Researcher: The target is a bacterial BolA family transcriptional regulator.

Target sequence: MNANDIKSILTSVFNPSQIEVVDDSGRHKRHKEAKTHGGGHYSVRIVSEMFAGKTLIERHQMIYQALVMPRPEIHALSIVARIEKEI

Starting minibinder: MSRPEKLARFFLLMLRHGGPNVEGISEEQREEARRRVPPEVREAVRELVRKYLDDPEKQRAAIEFFYFLILEVLGGNPKELEELRRALERLAAQ

Predicted structure:
């Protein structure tokens, strides 16, 4: 599973007006032992009206459920989930 | 499972995936949460976060995010806040 797969899943579930999924895996390099084999650090920015009326924790839970978290392919997941009027 | 136990387990799930960030929570909201969450609950949050994250910037972001979520979910309910403290301490001790 990669950034494009995550984007595809979230697009299918939330029909967003805006979505960006970035693979940040190269940015955690203080001590670059085996855990720096890329993949697994993702940032998600998503705008969907399905988040309307949802609290911050609910929006996180909705995204975690859509991605079927936990997953071995996703080591780190950073989420910003908004609706149009919040941007 | 009680609301505090569910919340503690979701904190752990987020920490096992690198921890959340604070983007989308204003500085004023973060300060209010820090003020309103009781000190013993804040310490339990910090202990759990330190166990799972090693980057100080990620630790701070997760801590502030969790303080905000505690207010969002439990408010100032003292019984539920105490139950949350116990749950967080149990998870940190494992």
């Amino acid at each position: 599973m990669n950034a494009n797969d995550i984007k595809s899943i979230l697009t299918s579930v939330f029909n967003p007006s805006q979505i960006e999924v970035v693979d940040d895996s190269g940015r955690h390099k203080r001590h670059k032992e085996a855990k720096t084999h890329g993949g697994g650090h993702y940032s998600v920015r998503i705008v969907s009206e399905m988040f309307a009326g949802k609290t911050l924790i609910e929006r996180h839970q909705m995204i975690y459920q859509a991605l079927v978290m936990p997953r071995p392919e996703i080591h780190a997941l950073s989420i910003v989930a908004r609706i149009e009027k919040e941007i | 499972m009680s609301r505090p136990e569910k919340l503690a387990r979701f904190f752990l799930l987020m920490l096992r995936h690198g921890g959340p960030n604070v983007e989308g929570i204003s500085e004023e909201q973060r300060e209010e949460a820090r003020r309103r969450v009781p000190p013993e609950v804040r310490e339990a949050v910090r202990e759990l976060v330190r166990k799972y994250l090693d980057d100080p910037e990620k630790q701070r972001a997760a801590i502030e995010f969790f303080y905000f979520l505690i207010l969002e979910v439990l408010g100032g309910n003292p019984k539920e806040l105490e139950e949350l403290r116990r749950a967080l301490e149990r998870l940190a001790a494992q």

All structures here, and all verdicts on whether binding rises, falls or holds, are computed rather than measured.

Give me a call on the binder's Phe10 to Tyr: keep, cut or indifferent?

Modeller: Cut; predicted binding worsens sharply. In the parent, our best design so far, Phe10 on helix 1 lies against target Ile57, His60, Gln61 and Tyr64. The candidate has no reliable pose, suggesting this site cannot accommodate an added hydroxyl.

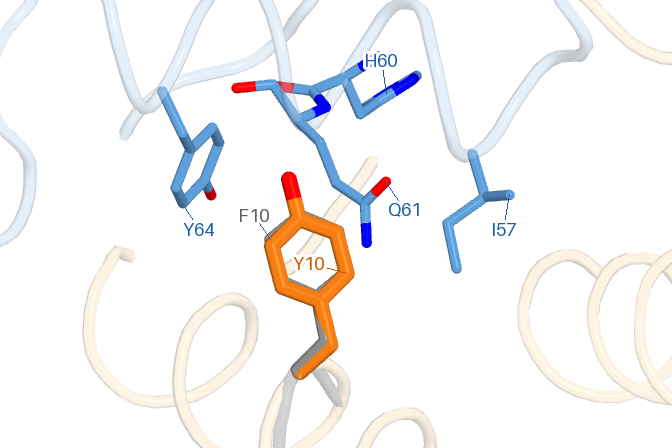
Phe10 to Tyr, overlaid on the parent's pose near target Ile57, His60, Gln61 and Tyr64, with the old side chain gray, the new orange and target residues blue. In every panel, a dashed line is a polar contact in that particular model; only those that persist from model to model count as bonds in the text.

Researcher: Is the binder better with Met14 to Gln and Lys58 to Arg?

Modeller: No, it's predicted to be far poorer. Met14 on helix 1 rests on target Tyr64, while Lys58 on helix 4 only grazes target His41. The candidate's placement is uncertain. Losing a greasy contact could explain that, but the mutations aren't separated.

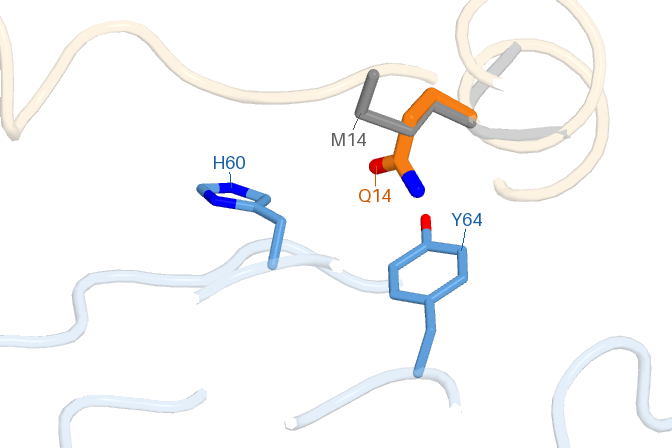
Met14 to Gln, overlaid near target His60 and Tyr64.

Researcher: How does His17 to Arg with Phe65 to Leu stack up against the parent?

Modeller: Far behind in predicted binding, with no dependable pose. His17 on helix 1 touches target Met69 and Pro70 and forms a backbone hydrogen bond with Leu77. Phe65 on helix 4 covers target Leu56 and His60. Either the long, charged arginine or the lost ring could be responsible.

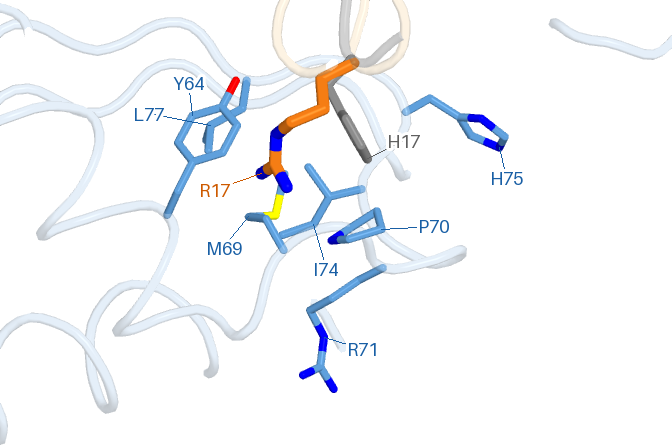
His17 to Arg, overlaid near target Tyr64, Met69, Pro70 and Leu77.

Researcher: Does Phe68 to Met with Glu72 to Val do anything to binding?

Modeller: Yes, it greatly weakens predicted binding and leaves the pose unresolved. Both helix 4 residues contact target Leu56. Glu72 also meets target Thr55 and hydrogen-bonds to the backbone of Leu56 and Ile57. Valine's side chain cannot make those bonds, though methionine may share the blame.

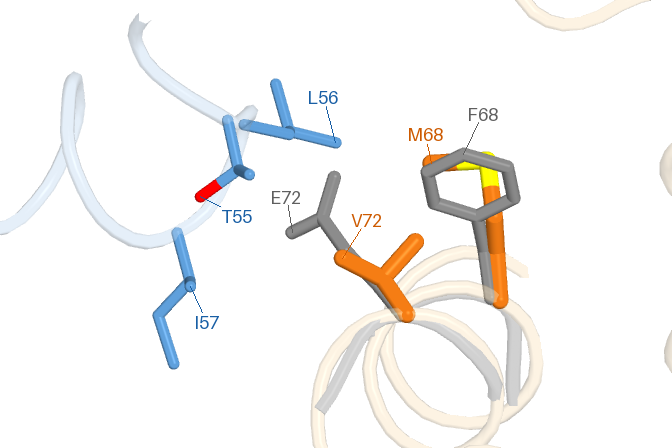
Phe68 to Met and Glu72 to Val, overlaid near target Thr55, Leu56 and Ile57.

Researcher: What's your call on Val22 to Thr with Phe68 to Tyr?

Modeller: Keep; predicted binding improves, and this becomes the parent. Loop position 22 makes no lasting target contact either way, and Tyr68 sits against target Leu56 as phenylalanine does. The contacts don't explain the gain or show which mutation supplies it.

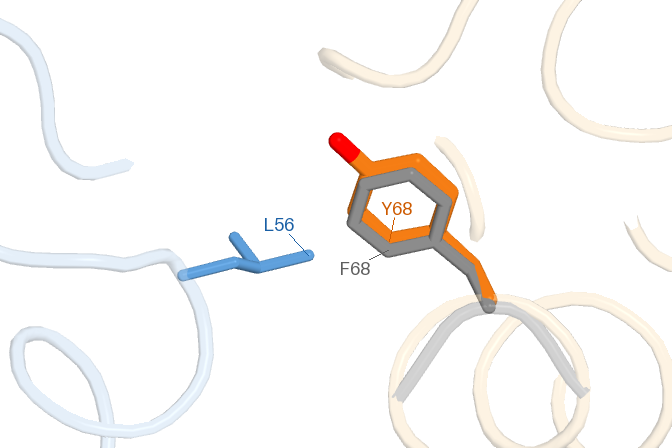
Phe68 to Tyr beside target Leu56.

Researcher: Do Asp55 to Ala and Phe65 to Trp make a better binder?

Modeller: No, a much poorer one is predicted, without a convincing pose. The binder's Asp55 is a loop residue with no persistent target contact. Tryptophan may be too bulky where Phe65 meets target Leu56 and His60, but an effect of alanine on the loop remains possible.

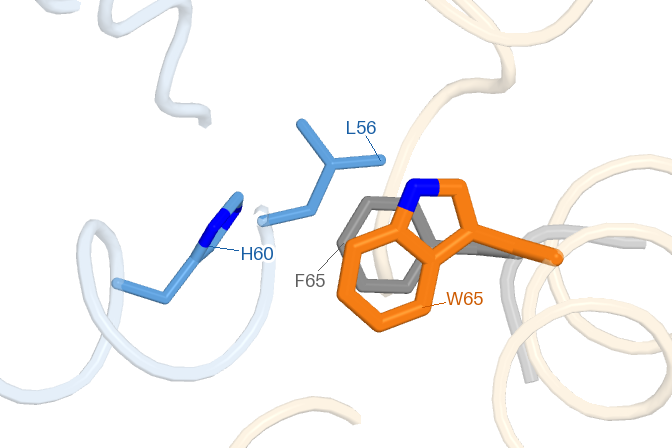
Phe65 to Trp beside target Leu56 and His60.

Researcher: Where does Arg16 to Gly with Glu23 to Gln stand against the parent?

Modeller: Far behind on predicted binding, and its position is unclear. Arg16 just brushes target His75, whereas the loop's Glu23 forms a salt bridge with target Arg45 and leans on Val80. Glutamine removes that charge, and glycine can destabilize helix 1. Either could hurt.

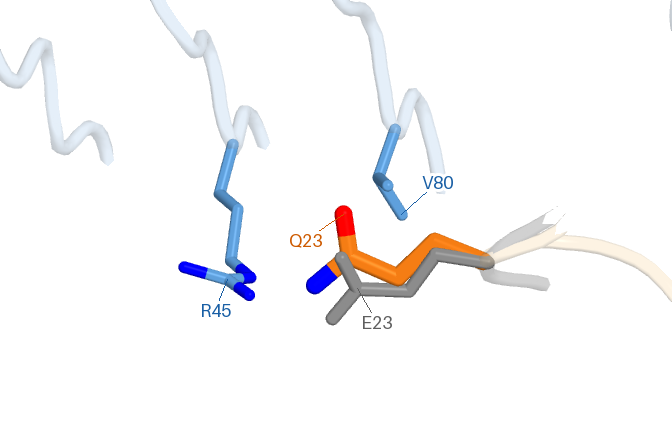
Glu23 to Gln, overlaid near target Arg45 and Val80.

Researcher: Does Met14 to Ser affect binding at all?

Modeller: Yes, it severely weakens predicted binding, with no trustworthy pose. Small, polar serine probably cannot replace methionine's packing against target Tyr64. Together with the glutamine candidate, this suggests position 14 needs a sizeable nonpolar side chain.

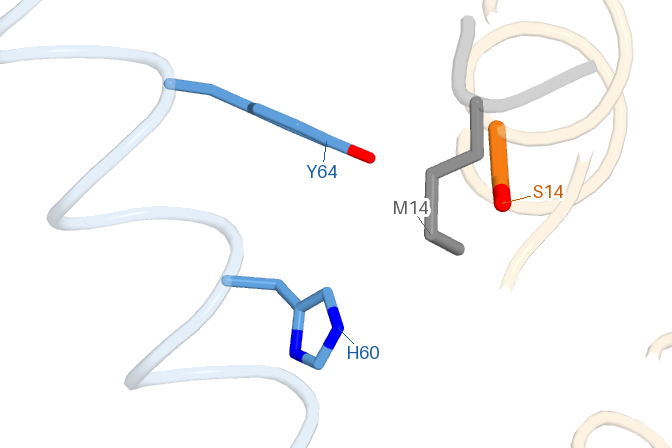
Met14 to Ser beside target His60 and Tyr64.

Researcher: Keep, cut or indifferent on Lys58 to Leu?

Modeller: Cut; predicted binding worsens. The faint contact with target His41 disappears, and the binder's His17 loses target Met69. Meanwhile, Met14 gains target His60, and Gly19 gains backbone hydrogen bonds to target Leu77 and Ser78. These mixed shifts don't clearly explain the decline.

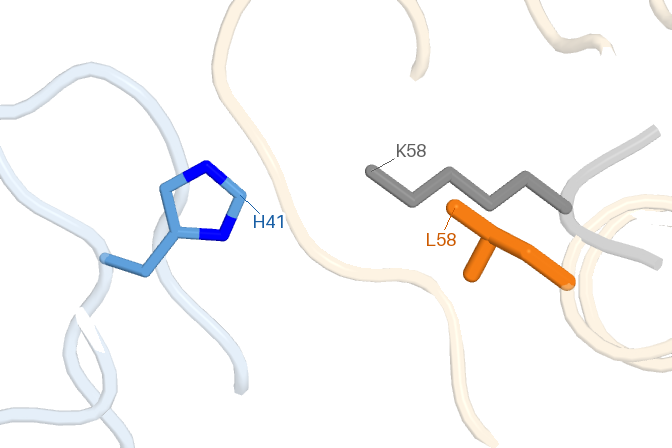
Lys58 to Leu beside target His41.

Researcher: Is the version with Arg9 to Glu and His17 to Thr a better binder?

Modeller: Yes, it's predicted to be better, so both carry forward. Position 9 on helix 1 has no stable target contact before or after. Thr17 gives up target Pro70, retains Met69 and the Leu77 backbone bond, and adds packing and a hydrogen bond with Tyr64. The binder's Asn21 switches its hydrogen bond from target Ser78 to the Ile79 backbone, Met14 gains target His60, and Phe10 loses target Tyr64. Threonine's compact shape and hydroxyl may suit this spot, but Glu9 could contribute too.

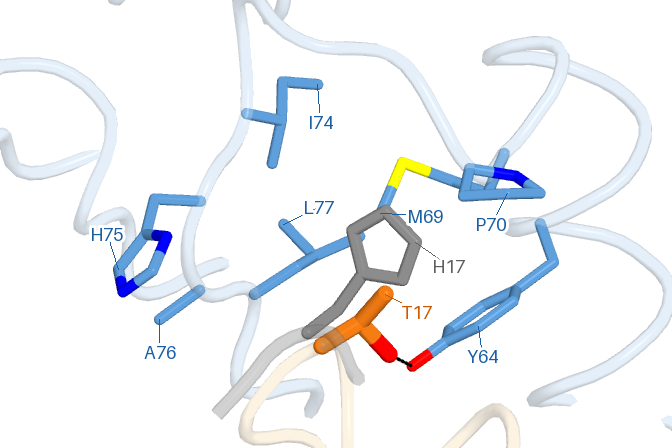
His17 to Thr near target Tyr64, Met69, Pro70 and Leu77.

Researcher: How does Gly24 to Glu compare with that parent?

Modeller: Ahead in predicted binding, making it the new parent. Glycine in this loop scarcely reaches target Arg82. Glutamate lies against target Leu56 and Val80 and hydrogen-bonds to His60 and the Ala81 backbone. The binder's Glu23 adds a backbone bond to target Arg82, and Phe10 regains target Tyr64, though Met14 loses target His60. A side chain here probably fills space that glycine leaves empty, and may steady the loop.

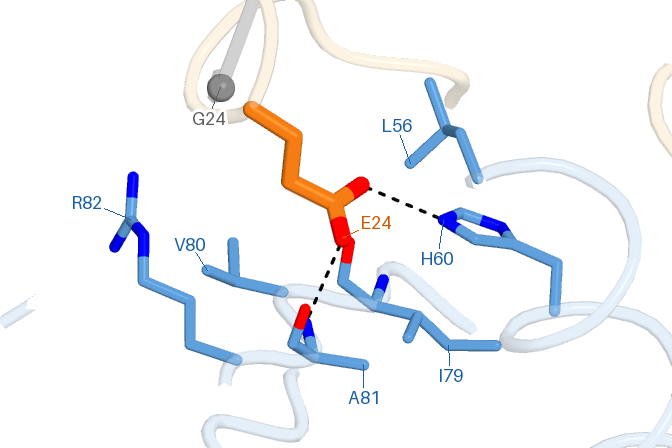
Gly24 to Glu near target Leu56, His60, Val80 and Ala81.

Researcher: Does Glu23 to Pro change binding?

Modeller: Yes, predicted binding weakens greatly. Proline still touches target Val80 but loses the Arg45 salt bridge and Arg82 hydrogen bond. The binder's Asn21 and Glu24 lose their bonds to target Ile79 and His60, respectively, and new backbone bonds to target His75 and Ser78 don't compensate. As with glutamine, the missing charge is a plausible cause, and proline also constrains the loop.

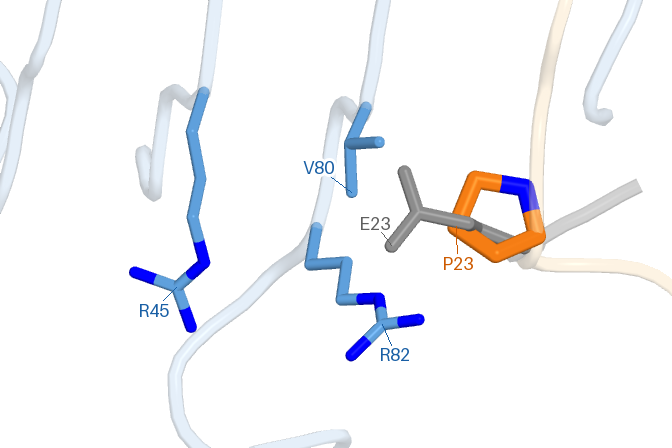
Glu23 to Pro near target Arg45, Val80 and Arg82.

Researcher: Your call on Glu24 to Lys with Phe65 to Tyr?

Modeller: Cut; predicted binding falls steeply, and no clear pose emerges. Both parent residues contact target Leu56 and His60. Lysine replaces a hydrogen-bond acceptor with a positive charge near target Arg82, while tyrosine adds a hydroxyl. This candidate cannot distinguish their effects.

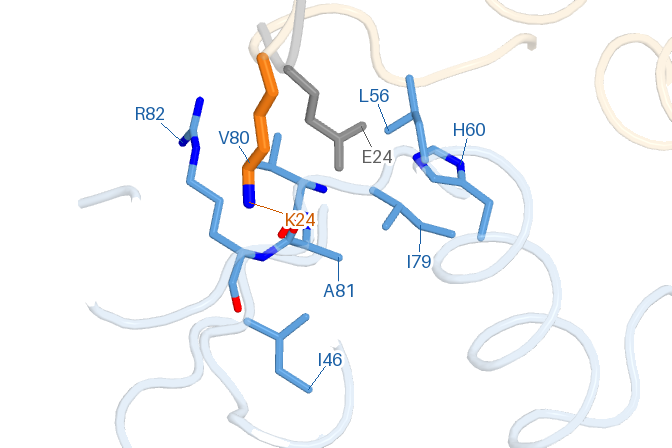
Glu24 to Lys, overlaid near target Leu56, His60, Ala81 and Arg82.

Researcher: Is the binder better with Phe65 to Tyr alone?

Modeller: No, it's predicted to be far poorer. Tyr65 still covers target Leu56 and His60 and even hydrogen-bonds to His60, while the binder's Asn21 loses its bond to target Ile79. Perhaps accommodating the hydroxyl costs more than the new bond returns. Since tyrosine alone does such damage, Lys24's effect remains unknown.

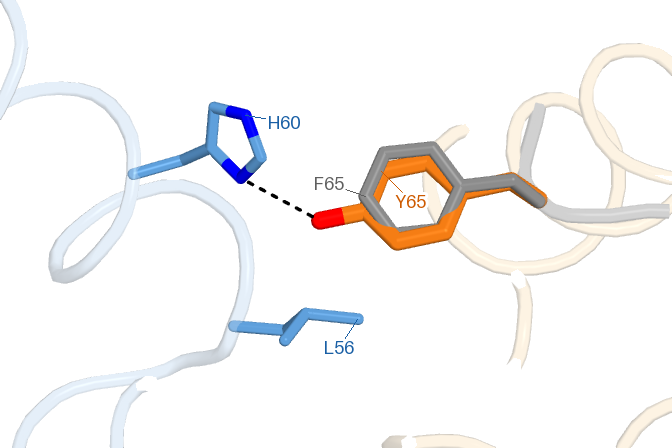
Phe65 to Tyr beside target Leu56 and His60.

Researcher: How does Glu24 to Val stack up?

Modeller: Roughly level in predicted binding, so the parent stays. Valine retains target Leu56 but loses Val80 and the hydrogen bonds to His60 and Ala81. The binder's Glu23 loses its bond to target Arg82, while Met14 regains target His60. This suggests that filling the space beside Leu56 matters more than glutamate's hydrogen bonds.

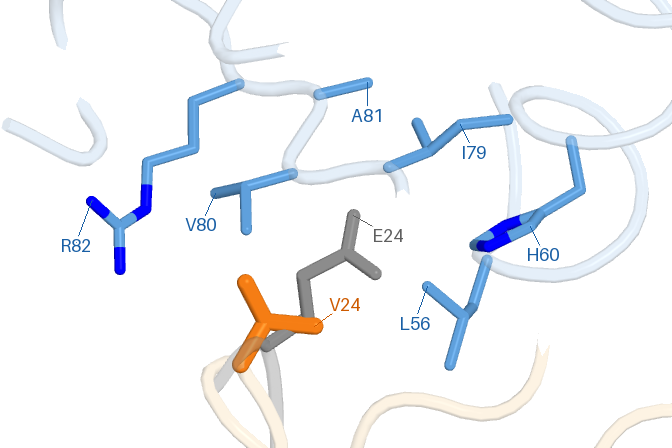
Glu24 to Val near target Leu56, His60, Val80 and Ala81.

Researcher: Does Asp54 to Asn do anything to binding?

Modeller: Not really; it's predicted to be neutral, and Asp54 stays. This loop residue forms a salt bridge with target Lys35 in the starting design, but has no consistent target contact in the parent or candidate. Its charge appears dispensable here.

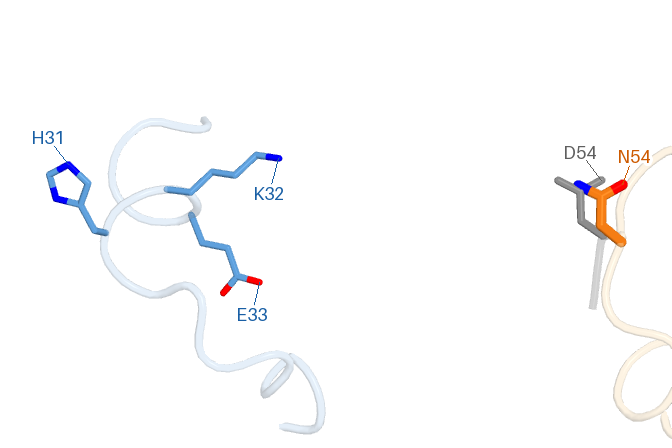
Asp54 to Asn near target His31, Lys32 and Glu33.

Researcher: Keep, cut or indifferent on Phe10 to Gln with Leu13 to Gln?

Modeller: Cut; predicted binding worsens greatly. Gln10 holds target Ile57 and Gln61 but loses His60 and Tyr64. Gln13, also on helix 1, retains target Tyr64, loses Pro70 and hydrogen-bonds to Gln61. The binder's Met14 gains target His60, but Val73 loses target Ile57 and Asn21 loses its bond to target Ile79. The polar pair probably sacrifices too much hydrophobic packing, though their shares are unknown.

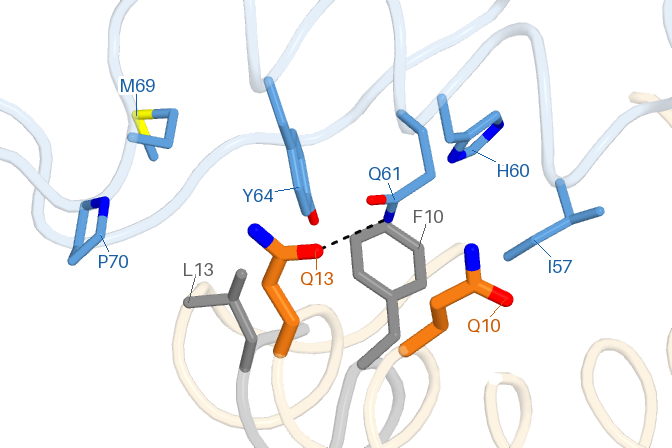
Phe10 to Gln and Leu13 to Gln near target Ile57, His60, Gln61, Tyr64 and Pro70.

Researcher: Which design is best overall?

Modeller: The one combining Arg9 to Glu, His17 to Thr, Val22 to Thr, Gly24 to Glu and Phe68 to Tyr. It is predicted to bind far better than the starting design, with a confidently modelled interface.

Final sequence: MSRPEKLAEFFLLMLRTGGPNTEEISEEQREEARRRVPPEVREAVRELVRKYLDDPEKQRAAIEFFYYLILEVLGGNPKELEELRRALERLAAQ

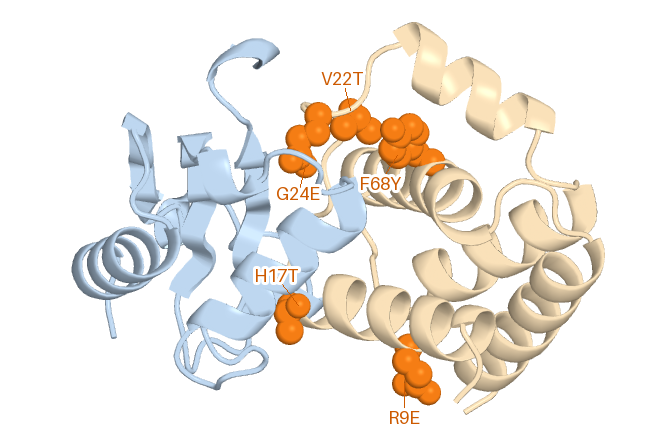
The final complex, with the target pale blue, the binder pale orange and side chains that differ from the start as orange spheres.

Researcher: What does this target want from a binder?

Modeller: The predictions favor hydrophobic cover over the target's helical face from Leu56 to Tyr64. On the binder, that means phenylalanine at 10 and 65, supported by Leu13, Ile25, Tyr68, Leu69 and Val73. Met14 is worth retaining, although it isn't among the final contacts.

Around that patch, they favor the binder's Thr17 bonding to target Tyr64 and Leu77, Asn21 to target Ser78 and Ile79, and Glu72 to the target backbone at Leu56 and Ile57, though none is tested alone. Position 23 appears to need a negative charge facing target Arg45, and position 24 a side chain reaching target Leu56, with glutamate and valine serving about equally.

They argue against tyrosine at binder positions 10 or 65, serine at 14, proline at 23, leucine at 58, and glutamines at 10 and 13 together. An extra hydrogen bond is no guarantee of better predicted binding.